# Minibinder variants against the RecR Toprim domain

The target was the Toprim domain of recombination protein RecR from Rickettsia conorii.

Target sequence: SIIAIVETVAELWAMERSGNFKGLYHVLGHNLSATSRQNPSILRLPELLTRCFAENIKEVIIATNSTLEGQTTAYFITEYLKEHPAKISRLASGIP

Starting binder: EIAERAEEVARRVWIDPSEADILAEAEEEERRRLEEGGDLSEEEREEIEEMISFLKRLIRRLRQ

Structure prediction before any mutation:
Amino acid sequence: SIIAIVETVAELWAMERSGNFKGLYHVLGHNLSATSRQNPSILRLPELLTRCFAENIKEVIIATNSTLEGQTTAYFITEYLKEHPAKISRLASGIP
Amino acid sequence: EIAERAEEVARRVWIDPSEADILAEAEEEERRRLEEGGDLSEEEREEIEEMISFLKRLIRRLRQ
Repeated sequence: SIIAIVETVAELWAMERSGNFKGLYHVLGHNLSATSRQNPSILRLPELLTRCFAENIKEVIIATNSTLEGQTTAYFITEYLKEHPAKISRLASGIP
Repeated sequence: EIAERAEEVARRVWIDPSEADILAEAEEEERRRLEEGGDLSEEEREEIEEMISFLKRLIRRLRQ
């Protein structure tokens, strides 16, 4: 199975409307701002990892936005998921 | 149909239960856009209605 990690439901729907993705979504609800970078627990990554095991996820697409906060978030997700044997991809950004 | 699509997508989504109030605020904003958007195209109205239906389903699930 494939899971896409997005920050908000708006980004989820943009991806769904593209018509190219049929996998699962995991909505973070947060990103790592300058004030929250020392506390990555706000991202609730243990829940993500648990779901990856439960759904036998083989690929994780990190679709956070291209802002500094979104890229920082993607870095933490990538490092946390090293424990799970899945391919990790970063969605190519068309964001200006 | 809008309700079927919203349900299908919602079944594929995980979001933390603590986000229910934030989703409720998002739903209210989408409803306001629909009410105040006098120049929205038919396609834009359908997209907003789809988002509202989706948000309602997620909120219901998280508050059970």

All structures and binding effects here are model predictions, and experiments might show something different.

## Mutant 1

The binder swaps were Trp14 to Gln and Met51 to Leu. Trp14, in a loop, paired its backbone with target Tyr25 and Val27 and lay against His26, Glu47 and Arg51. Met51, in helix 3, touched target Trp13.

The mutant was probably inferior by the score, so the start remained the reference. Gln14 kept the backbone pairing and hydrogen-bonded to target His26 but lost Glu47, while Leu51 still met Trp13. Losing the broad indole ring may have mattered, though neither swap was tested alone.

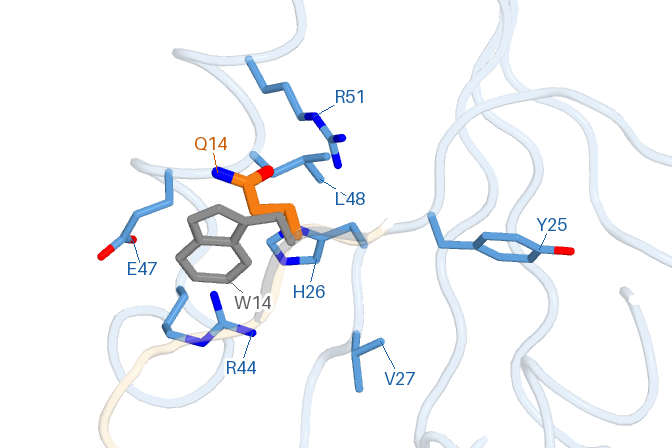
Binder Trp14 to Gln, with the old side chain gray, the new one orange, and target residues including His26, Glu47 and Arg51 blue. The close-ups each come from a single predicted structure, whose polar contacts are dashed; some don't hold up in repeat predictions, and the text doesn't count them.

## Mutant 2

Binder Arg12 to Ala came with Leu55 to Phe. From helix 1, Arg12 formed a salt bridge with target Glu16, leaned on Lys22 and Leu24, and hydrogen-bonded to the Gly23 backbone. Leu55 grazed target Val9.

The pair was predicted to impair binding severely and was dropped. Ala12 retained its backbone bonds but lost target Glu16, Lys22 and Gly23, while Phe55 reached Val9 and Trp13. That extra packing probably could not replace arginine's charge and reach.

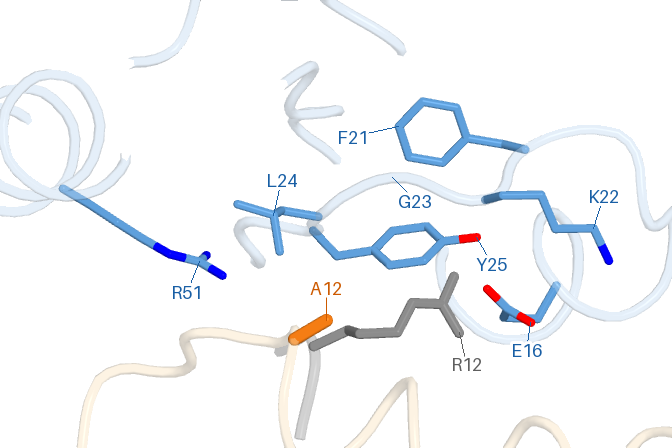
Binder Arg12 to Ala beside target Glu16, Lys22, Gly23 and Leu24.

## Mutant 3

The only swap was Asp16 to Pro in the binder loop. Asp16 formed a salt bridge with target Arg44 but sat near the like-charged Glu47.

Proline was predicted to be very damaging, and the reference stood. It rested on target Leu28, and Arg44 lost both the salt bridge and a hydrogen bond from binder Ser18. In this background, those polar links may have been hard to spare.

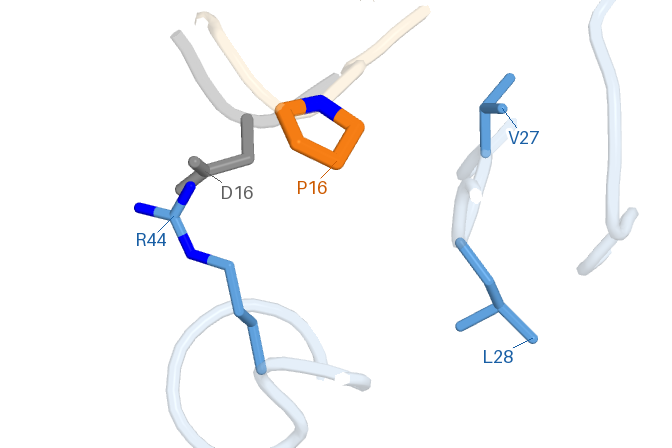
Binder Asp16 to Pro near target Val27, Leu28 and Arg44.

## Mutant 4

This binder combined Val9 to Ile, Ile22 to Tyr, Glu47 to Asp and Met51 to Phe. Binder Val9 touched target Trp13 and Glu16, while Ile22 in helix 2 had no stable partner. In helix 3, Glu47 met target Arg17 and Met51 met target Trp13.

Superior by the score, it became the reference. Ile9 kept valine's partners, Tyr22 touched target Val9 and bonded to its backbone, and Phe51 spanned target Val9 and Trp13. Asp47 hydrogen-bonded to target Trp13 and formed a salt bridge with Arg17. Fuller coverage of this target helix likely helped, but no single swap could be credited.

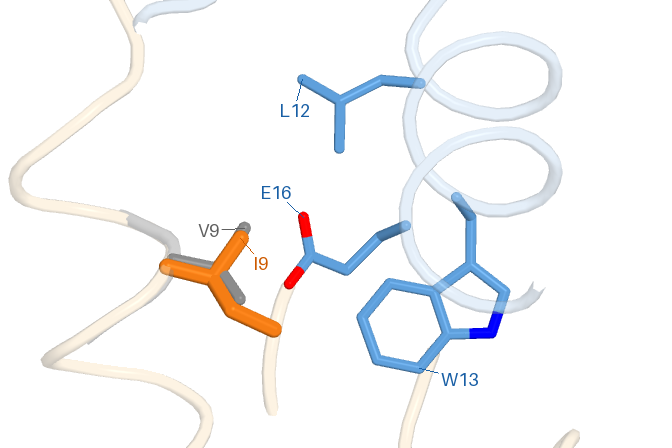
Binder Val9 to Ile against target Leu12, Trp13 and Glu16.

## Mutant 5

Binder Asp16 to Pro returned, now with Glu50 to Leu. Asp16 still paired with target Arg44 near Glu47, and Glu50 lay on target Trp13 while forming a salt bridge with Arg17.

Together they were predicted to be slightly helpful, and both entered the reference. Pro16 now rested on target Val27 and Leu50 on Trp13, with both salt bridges gone. Leucine may have suited the aromatic ring enough to offset a cost from proline, or the new background may have accommodated proline better.

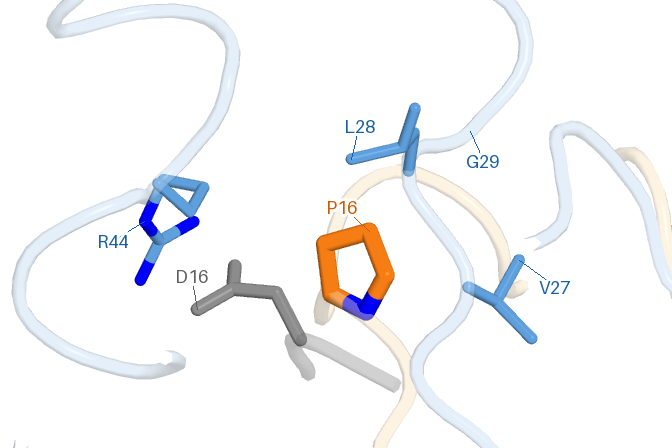
Binder Asp16 to Pro alongside target Val27, Leu28, Gly29 and Arg44.

## Mutant 6

Phe51 to Ser changed a helix 3 residue of the binder that lay against target Trp13.

The swap was predicted to be harmful and was not kept. Ser51 still reached Trp13, but binder Arg12 lost target Phe21 and Lys22, and Pro16 lost target Val27. A small polar side chain probably covered the indole less well than a ring did.

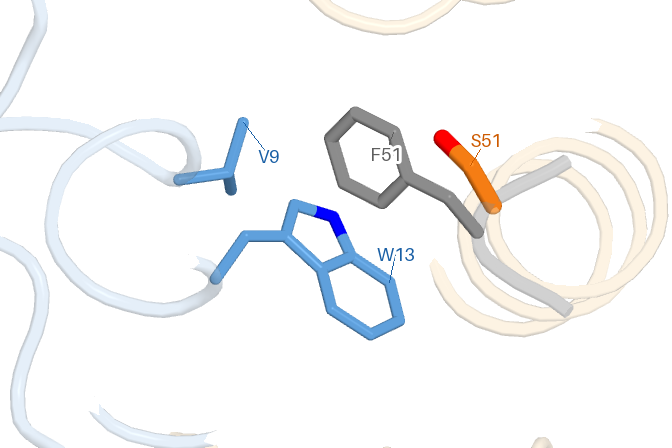
Binder Phe51 to Ser next to target Val9 and Trp13.

## Mutant 7

The binder received Ile9 to Ala, Pro16 to Lys, Ser18 to Leu and Ser53 to Ala. Ile9 touched target Trp13 and Glu16, Pro16 touched target Val27, and Ser18 hydrogen-bonded to target Asn31. Ser53 had no lasting contact.

By the score, this mutant was far inferior to the reference and was discarded. Ala9 scarcely reached its partners, Lys16 bonded through its backbone to target Arg44, and Leu18 met target Val27, which lost its backbone pairing with binder Trp14. Thinner packing and a disturbed loop were both plausible causes.

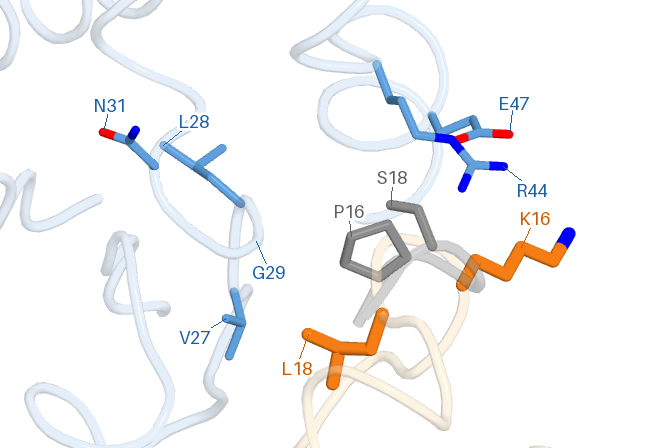
Binder Pro16 to Lys and Ser18 to Leu near target Val27, Asn31 and Arg44.

## Mutant 8

Phe51 to Tyr added a hydroxyl to a binder ring that rested on target Trp13.

It was predicted to be tolerated, without a clear gain, so the reference kept Phe51. Tyr51 touched target Val9 and Trp13, while binder Asp47 lost its hydrogen bond to Trp13. Set beside serine, this suggested that bulk mattered more here than the absence of a hydroxyl.

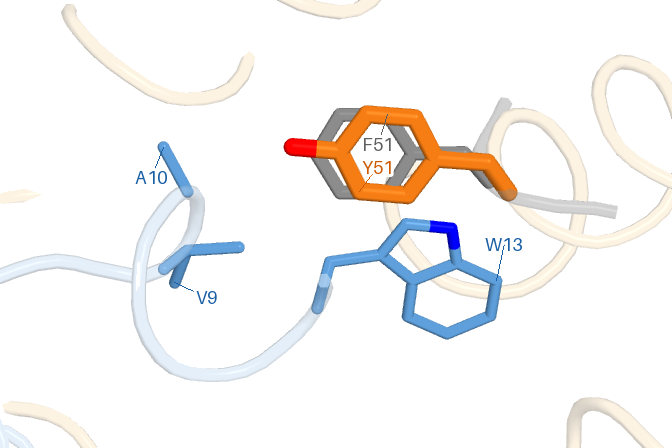
Binder Phe51 to Tyr with target Val9, Ala10 and Trp13.

## Mutant 9

Phe54 to Tyr made the same chemical change one turn along binder helix 3, where the ring sat on target Leu12 and Trp13.

Binding was predicted to be greatly impaired, and Phe54 stayed. Tyr54 had the same partners, although binder Arg12 lost its bond to target Phe21 and Trp14 lost contact with target Arg51. The local contacts did not explain so large a drop; burying a hydroxyl against a nonpolar surface was one possibility.

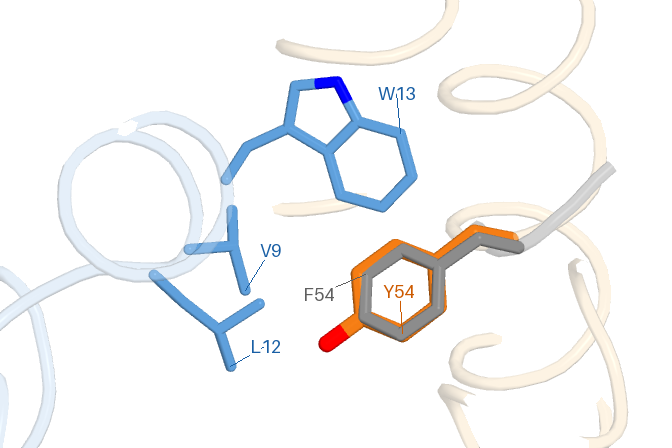
Binder Phe54 to Tyr beside target Val9, Leu12 and Trp13.

## Mutant 10

The binder swaps were Val13 to Gly, Trp14 to Ala, Glu19 to Met and Leu58 to Val. Val13 touched target Leu12 and Tyr25, and the Trp14 ring met target His26, Arg44, Glu47 and Arg51. Glu19 hydrogen-bonded to target His30, and Leu58 brushed target Val9.

The combination was predicted to be damaging, leaving the reference unchanged. The binder shifted on the target: Gly13 lost valine's packing, Ala14 moved onto target Leu24 and gave up the Val27 pairing, and Met19 met target His26 and Val27. Stripping adjacent loop side chains probably let the binder slide.

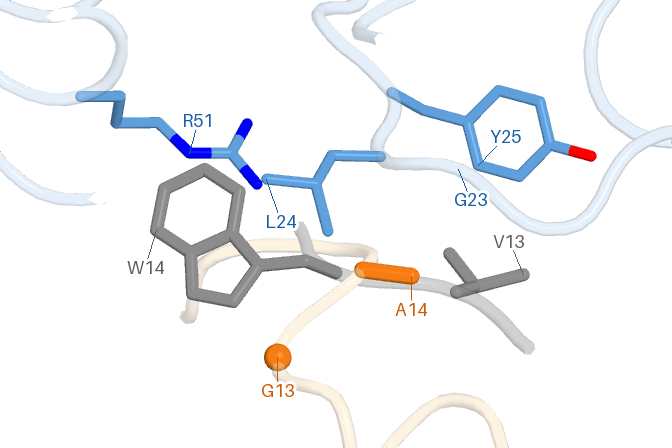
Binder Trp14 to Ala and Val13 to Gly near target Leu24, Tyr25 and Arg51, with the old binder overlaid on the new pose.

## Mutant 11

Ser18 to Ala and Glu19 to Ile in binder helix 2 accompanied Phe54 to Leu and Leu55 to Ile in helix 3. Ser18 and Glu19 hydrogen-bonded to target Asn31 and His30, respectively. Phe54 covered target Leu12 and Trp13, and Leu55 skimmed target Val9.

The set was predicted to be harmless but no better, and was not adopted. Those hydrogen bonds vanished and Leu54 held only Trp13, while binder Pro17 gained target Arg44 and Tyr22 bonded to target Asn31. The lost contacts were perhaps dispensable, or the new ones compensated.

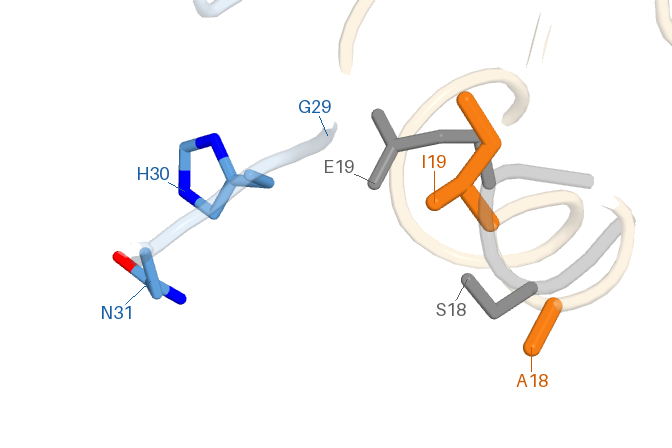
Binder Glu19 to Ile and Ser18 to Ala by target Gly29, His30 and Asn31.

## Mutant 12

This binder carried Trp14 to Thr, Ile15 to Thr, Ser18 to Leu and Phe54 to Leu. Trp14 paired with target Tyr25 and Val27, and Ile15 lay on that valine. Ser18 bonded to target Asn31, and Phe54 touched target Leu12 and Trp13.

It was inferior by the score and was set aside. Thr14 kept target Tyr25, but the Val27 backbone pairing passed to Thr15. Leu18 met target Arg44, and Leu54 kept only Trp13. Since Leu54 had been tolerated in mutant 11, the rearranged loop seemed the likelier cause.

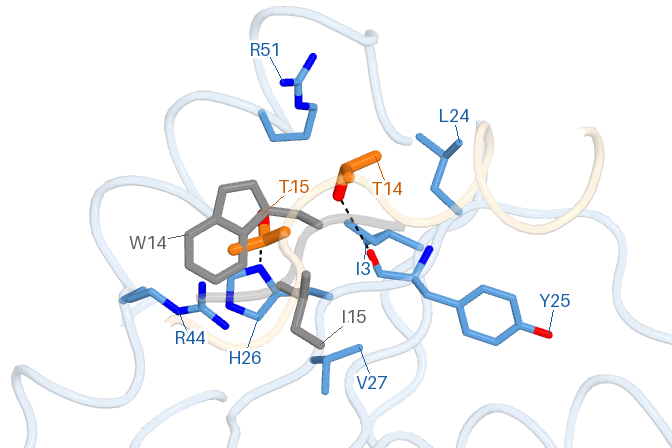
Binder Trp14 to Thr and Ile15 to Thr along target Tyr25, His26 and Val27.

## Mutant 13

Leu50 to Ile altered the branching of a binder side chain that touched target Trp13.

The score was essentially level, so the reference retained Leu50. Ile50 also met Trp13, although binder Asp47 lost its hydrogen bond to that ring. Either aliphatic shape apparently gave adequate cover.

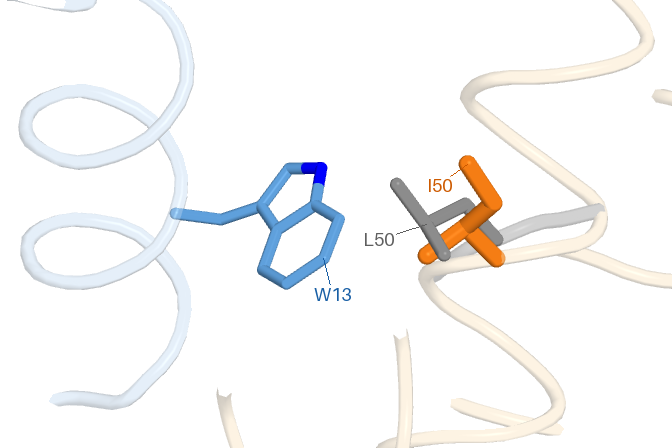
Binder Leu50 to Ile against target Trp13.

## Mutant 14

Glu1 to Ser changed the binder's first residue, which had no persistent contact with the target.

The swap was predicted to be advantageous, and this mutant became the reference. Ser1 made no stable contact either, so the interface did not explain the gain. An effect on the start of helix 1 or on overall charge was conceivable.

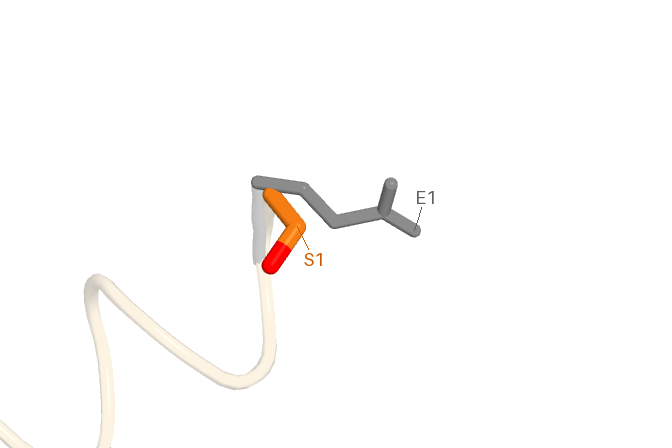
Binder Glu1 to Ser, with no target residue close enough to draw.

## Mutant 15

Ile15 to Asp placed a charge in the binder loop where isoleucine lay on target Val27.

This was predicted to be very harmful, and Ile15 stayed. Asp15 left Val27 for a salt bridge with target Arg44. Binder Trp14 lost its backbone pairing with Val27, and Val13 lost target Leu12. The new ion pair probably came at the expense of the loop's fit.

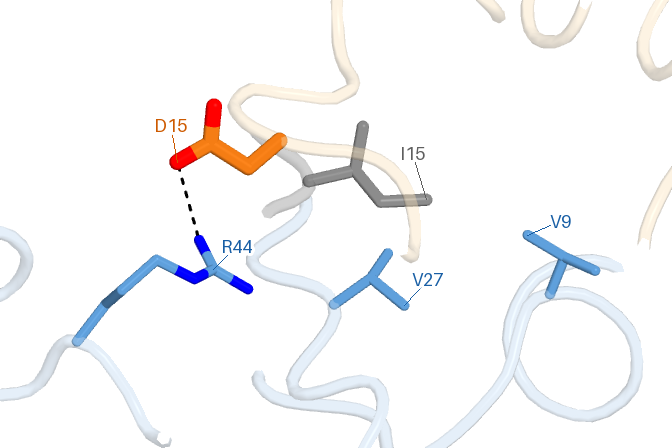
Binder Ile15 to Asp near target Val9, Val27 and Arg44.

## The final design and what the predictions favored

Mutant 14 was the best overall, far superior to the start by the score and with a confidently predicted interface. It carried Glu1 to Ser, Val9 to Ile, Asp16 to Pro, Ile22 to Tyr, Glu47 to Asp, Glu50 to Leu and Met51 to Phe.

Final binder: SIAERAEEIARRVWIPPSEADYLAEAEEEERRRLEEGGDLSEEEREDIELFISFLKRLIRRLRQ

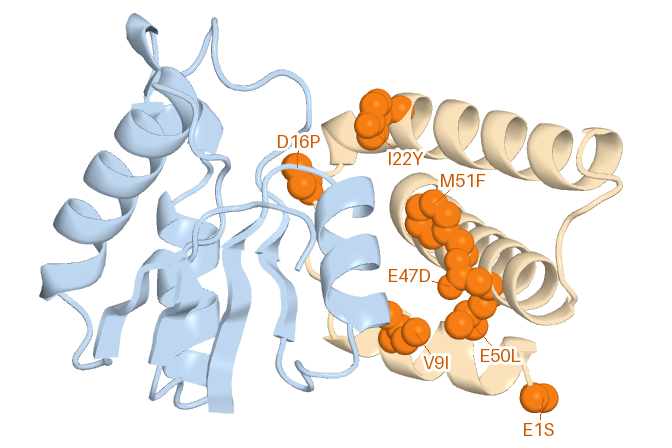
The final complex, with the target pale blue, the binder pale orange and side chains that differ from the start as orange spheres.

The predictions favored a binder loop paired backbone to backbone with target Tyr25 and Val27. Its preferred side chains were a long, positive Arg12 reaching target Glu16, a nonpolar Val13, a broad aromatic Trp14 and a hydrophobic Ile15. Only position 15 among these was tested alone. Pro16 was acceptable only in a later combination.

They also favored nonpolar cover around target Trp13, supplied by binder Ile9, Leu or Ile at 50, Phe or Tyr at 51, and Phe at 54, where Leu was tolerated in one combination. Binder Asp47 added a hydrogen bond to that ring, while the polar contacts of positions 18 and 19 appeared replaceable.

The changes to avoid, by these predictions, were small residues at binder positions 9 and 12 to 14, Asp at 15, Ser at 51 and Tyr at 54. Extra contacts did not rescue any mutant that disturbed the loop's backbone pairing.